Changing a nanobody's contacts with YaaA

The starting design is a 118-residue nanobody that sits against the S4 domain-containing protein YaaA from Fusobacterium, using all three CDR loops and part of its framework. Every structure and outcome here is a computed prediction, untested by experiment.

Target sequence: MKEIEKIKISTDFIKLDQFLKWVAVCDSGSEAKDIIISNKVKVNDEIEIRRGRKLYPEYKIEVFNRIFIIE

Starting nanobody: QVQLQESGGGLVQPGGSLRLSCAASGSTSSIYSMGWYRQVPGKERELVATITRAGNANFADSARGRFTISRGNAKNTVYLQMNNLKPEDTAVYYCWSYSRSSSYGPTWGQGTQVTVSS

Numbering is sequential along each chain, not by an antibody scheme. CDR1 and CDR2 lie along the target's stretch from Lys21 to Asp27, while CDR3 reaches its Val25, Glu31, Asn65 and Arg66. The framework meets the target's Glu3, Glu5, Ile7 and Trp22. Each mutant is built on the running best and compared with it.

With T52I/N58F, both in CDR2, predicted binding is greatly reduced. The binder's Thr52 had hydrogen-bonded to the target's Asp27, and its Asn58 to the backbone of the target's Lys21. Neither replacement can make such a bond, a plausible cause, but the mutant has no reliable pose to inspect.

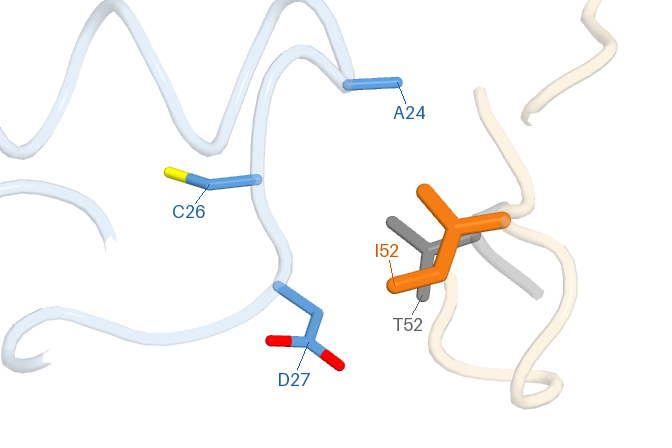
T52I near the target's Ala24, Cys26 and Asp27, with the old side chain gray, the new one orange and target residues blue. In every panel, a dashed line is a polar contact in that particular model; the text counts only contacts that most of the models share.

S103F leaves predicted affinity essentially unchanged. Serine and phenylalanine alike only graze the target's Lys2 and Asn65, so the ring seems to find little to grip at this CDR3 position.

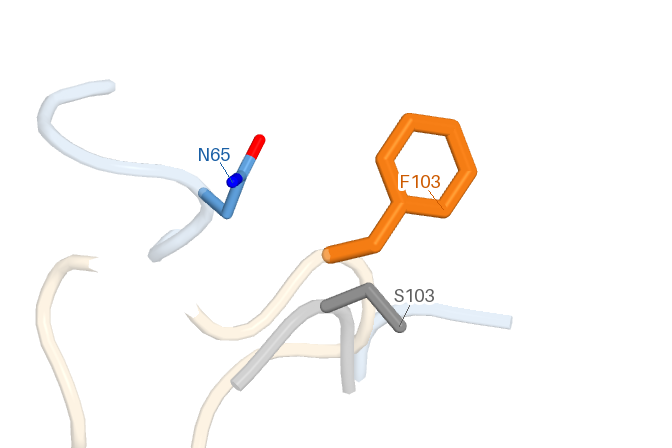
S103F beside the target's Asn65.

For S103Q/P106S, computed binding goes down, and the pose becomes uncertain. The binder's Pro106, in CDR3, had rested on the target's Glu5 and Arg66. Serine offers less nonpolar surface and a looser backbone, though its effect cannot be separated from the glutamine's.

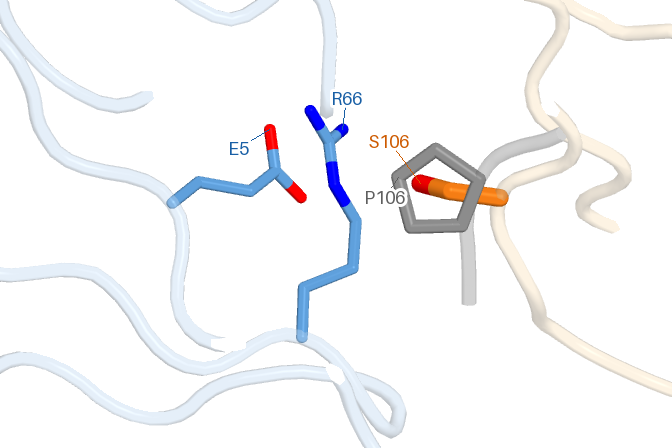
P106S with the target's Glu5 and Arg66.

S33K/F59L makes the modelled interaction much weaker. Ser33 in CDR1 had fitted against the target's Ala24 and bonded to its backbone, whereas Phe59 in CDR2 only brushed the target's Trp22. Lysine may be too long for the serine's space, but no dependable placement emerges to show this.

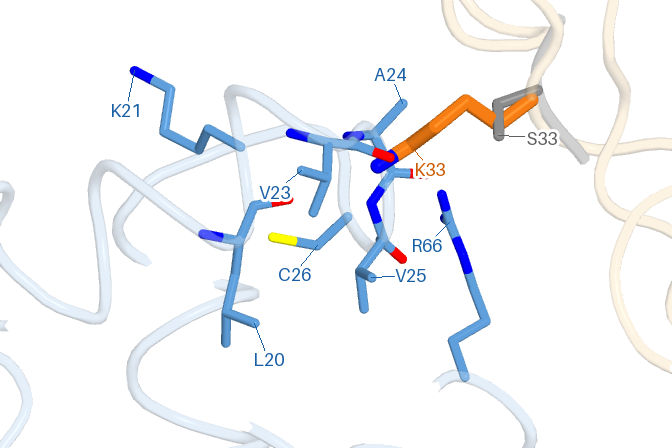
S33K, overlaid on the earlier pose, near the target's Val23, Ala24, Val25 and Arg66.

Changing the same positions with S33D/F59Q gives lower predicted affinity, again without a settled pose. Aspartate is short, but it brings a charge and cannot donate a hydrogen bond as serine does. The change at 59 may also contribute.

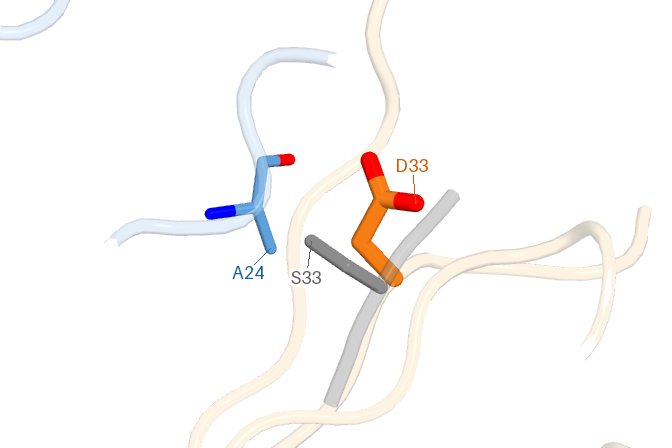
S33D beside the target's Ala24.

Predicted binding is about the same with Y104W/P106E, although the nanobody sits differently. Its Tyr104 had skimmed the target's Lys2, and the tryptophan finds no lasting partner. Position 106 trades the target's Glu5 and Arg66 for Phe64. The starting design remains the running best.

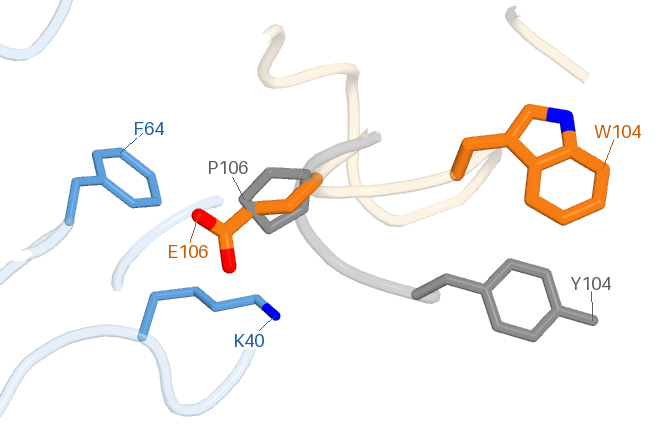
Y104W/P106E with the target's Lys40 and Phe64, the old binder overlaid on the new pose.

Computed binding goes up with N58E/Y98F. The binder's Glu58 replaces a backbone hydrogen bond with a salt bridge to the target's Lys21 and still lies against Trp22. In CDR3, Tyr98 had leaned on the target's Arg66, while Phe98 also meets Val25 and Phe64, suggesting that a ring without a hydroxyl suits this nonpolar patch. The binder's Pro106 loses touch with the target's Glu5. Either change could account for the gain, and both enter the running best.

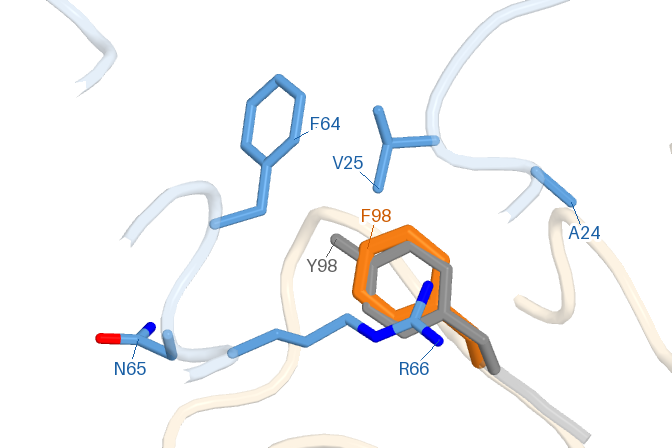
Y98F among the target's Val25, Phe64 and Arg66.

S33L/S103G sharply lowers predicted affinity and leaves the docking in doubt. Leucine adds bulk beside the target's Ala24 and cannot make serine's hydrogen bond, while glycine may loosen CDR3. Every replacement of the binder's Ser33 so far points to a tight polar site, although each came with a second change.

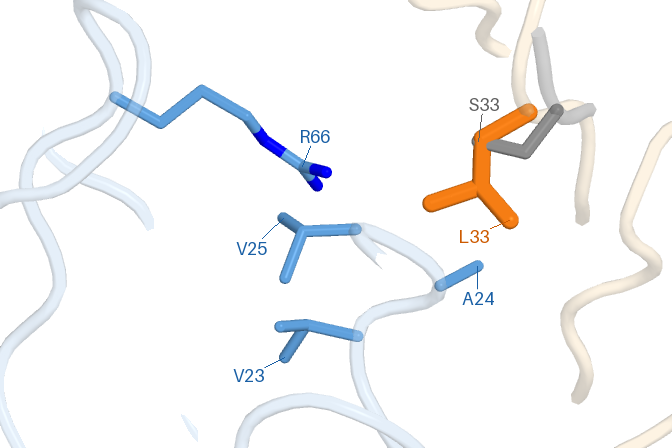
S33L, overlaid on the earlier pose, near the target's Val23, Ala24, Val25 and Arg66.

The modelled interaction gets far weaker with T52I/F98M, and no trustworthy pose is found. Isoleucine again removes the hydroxyl facing the target's Asp27, and flexible methionine replaces the ring that lay against its Val25, Phe64 and Arg66. Either loss might be enough.

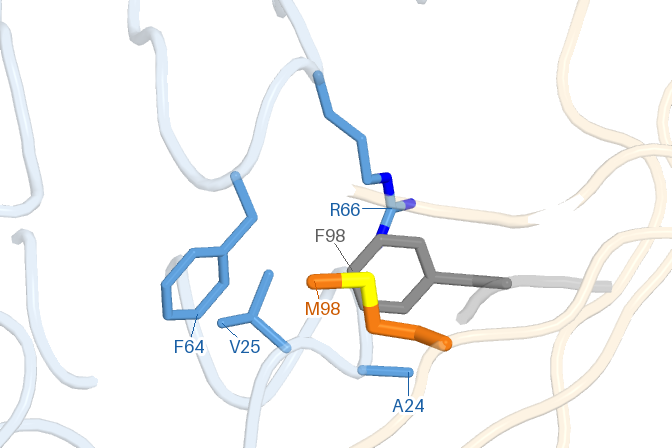
F98M with the target's Ala24, Val25, Phe64 and Arg66.

With A54N/R100H, predicted binding is improved. Ala54 in CDR2 had hardly reached the target's Asp27, whereas Asn54 presses against it and forms a hydrogen bond, although the binder's Asn56 loses its bond to that residue's backbone. His100 in CDR3 gives up arginine's salt bridge to the target's Glu31 but keeps the bond to the Val25 backbone and the contact with Phe64. The salt bridge therefore looks dispensable, at least alongside Asn54. The pair joins the running best.

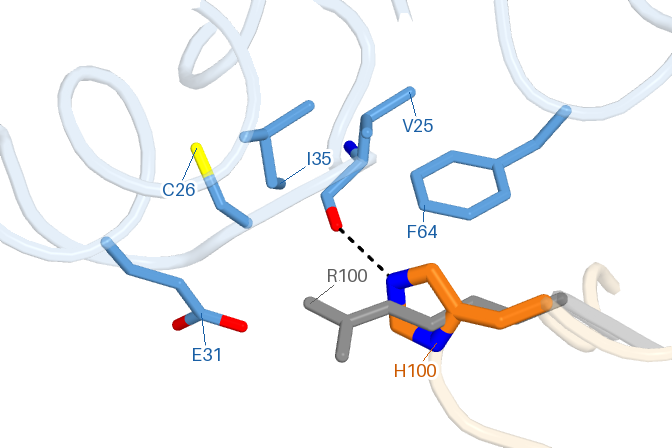
R100H near the target's Val25, Glu31 and Phe64.

F98I alone sends computed binding steeply down, with no convincing pose. Isoleucine is nonpolar too, so greasiness is apparently not enough. A flat ring probably spans the target's Val25, Phe64 and Arg66 in a way that a branched side chain cannot.

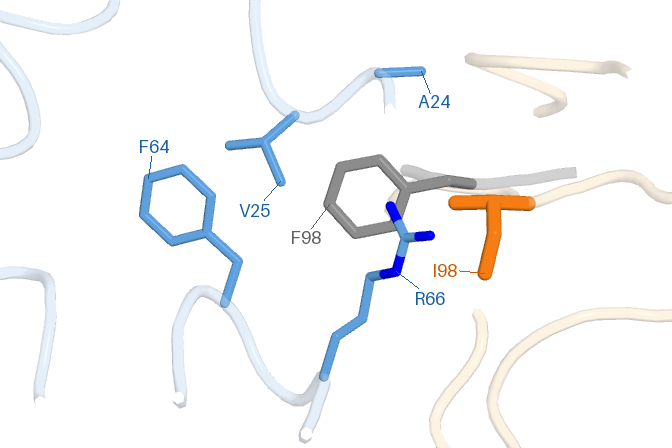
F98I with the target's Ala24, Val25, Phe64 and Arg66.

Predicted affinity is much lower for Y32I. Tyr32 in CDR1 had covered the target's Val25 and Cys26 and bonded to the Asp27 backbone, but isoleucine makes only glancing contact with Ala24 and Val25. The binder's Asn56 regains its backbone bond, while its Thr52 slips off the target's Ala24. This site appears to need tyrosine's reach and hydrogen bonding.

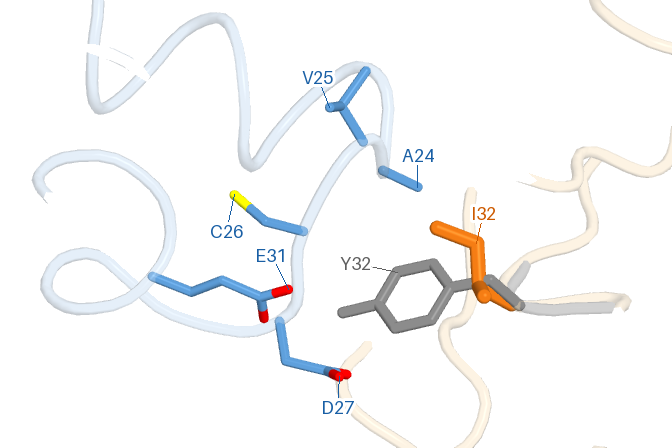
Y32I near the target's Val25, Cys26, Asp27 and Glu31.

N56S makes no real difference to the modelled interaction. Serine in this CDR2 position rests on the target's Asp27 as asparagine did, though the binder's Asn54 no longer lies as closely against it. Either small polar residue seems adequate, and the running best keeps Asn56.

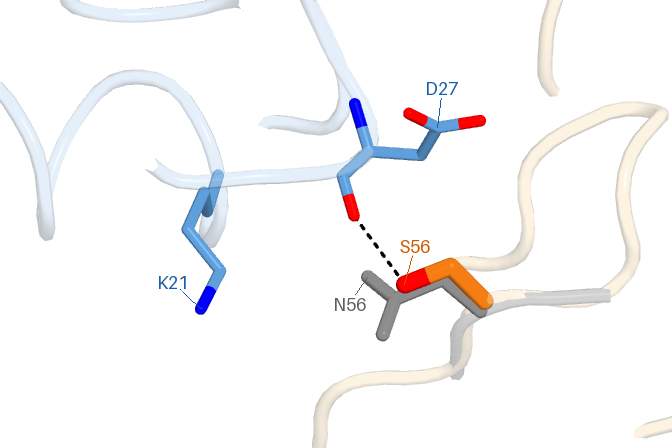
N56S with the target's Lys21 and Asp27.

Under F98S/H100I, predicted binding is strongly reduced. The binder's Ser98 keeps only the target's Arg66, letting go of Val25 and Phe64. Ile100 still touches Phe64 but lacks the bond to the Val25 backbone. The binder's Tyr32 also loses its backbone bond, and new contacts from its Thr50, Glu58 and Trp96 evidently do not compensate. The result fits a need for a ring at 98, without isolating it.

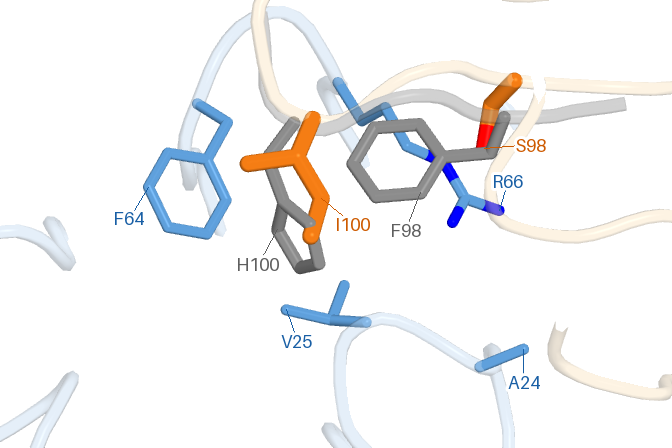
F98S/H100I with the target's Ala24, Val25, Phe64 and Arg66.

Computed binding holds level with P106V. The binder's proline now touches only the target's Arg66, and valine adds Glu5, but that extra contact is not enough to displace the running best.

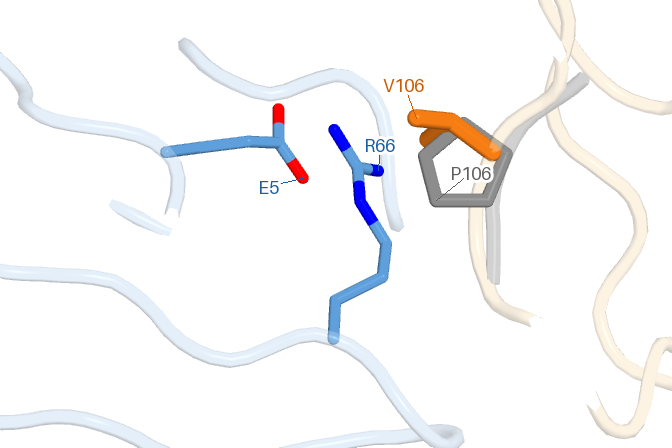
P106V with the target's Glu5 and Arg66.

P106L makes the modelled interaction stronger and is kept. Leucine also lies against the target's Glu5 and Arg66, while the binder's Trp108 comes away from Glu5. The longer side chain may cover the carbon stems of these charged residues better, but its partners are the same as valine's, so the contacts alone do not explain the difference.

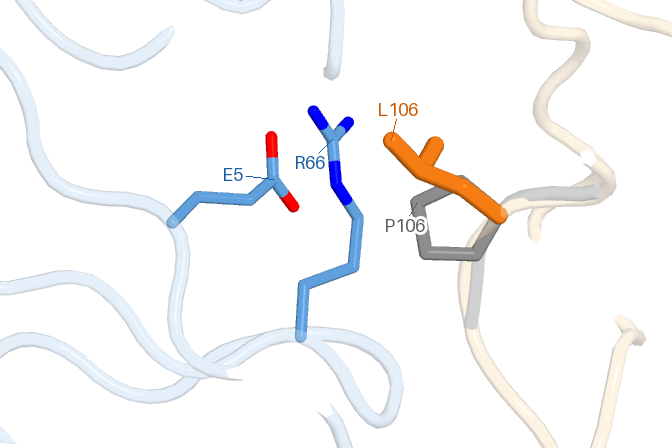
P106L with the target's Glu5 and Arg66.

The best design overall carries A54N/N58E/Y98F/R100H/P106L. Its predicted affinity is far higher than that of the starting design, and its interface is modelled with confidence.

Final nanobody: QVQLQESGGGLVQPGGSLRLSCAASGSTSSIYSMGWYRQVPGKERELVATITRNGNAEFADSARGRFTISRGNAKNTVYLQMNNLKPEDTAVYYCWSFSHSSSYGLTWGQGTQVTVSS

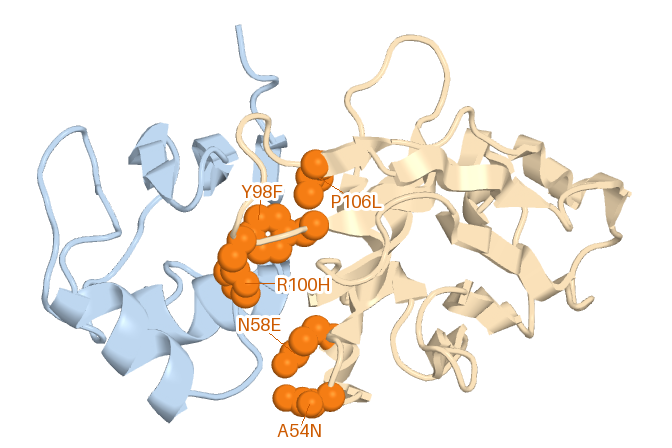
The final complex, with the target pale blue, the binder pale orange and side chains that differ from the start as orange spheres.

For this target, the predictions favor a binder with aromatic rings on either side of the target's Val25: phenylalanine at 98, reaching Phe64 and Arg66, and tyrosine at 32, covering Cys26 and bonding to the Asp27 backbone. They also favor compact hydrogen-bonding side chains along the target's Ala24 to Asp27, namely the binder's Ser33, Thr52, Asn54 and His100, though these were only changed in pairs.

Leucine is preferred at 106, over the target's Glu5 and Arg66. Glutamate suits 58, beside the target's Trp22, although its salt bridge to Lys21 is absent from the final model. The unaltered framework supplies further contacts, with the binder's Leu47 on the target's Ile7, Trp22 and Val23, and its Glu44 and Arg45 paired with the target's Lys6 and Glu3.

The predictions argue most clearly against isoleucine in place of either ring and, more tentatively, against bulk or charge at 33 and loss of the hydroxyl at 52. Larger rings at the peripheral positions 103 and 104 show no predicted benefit.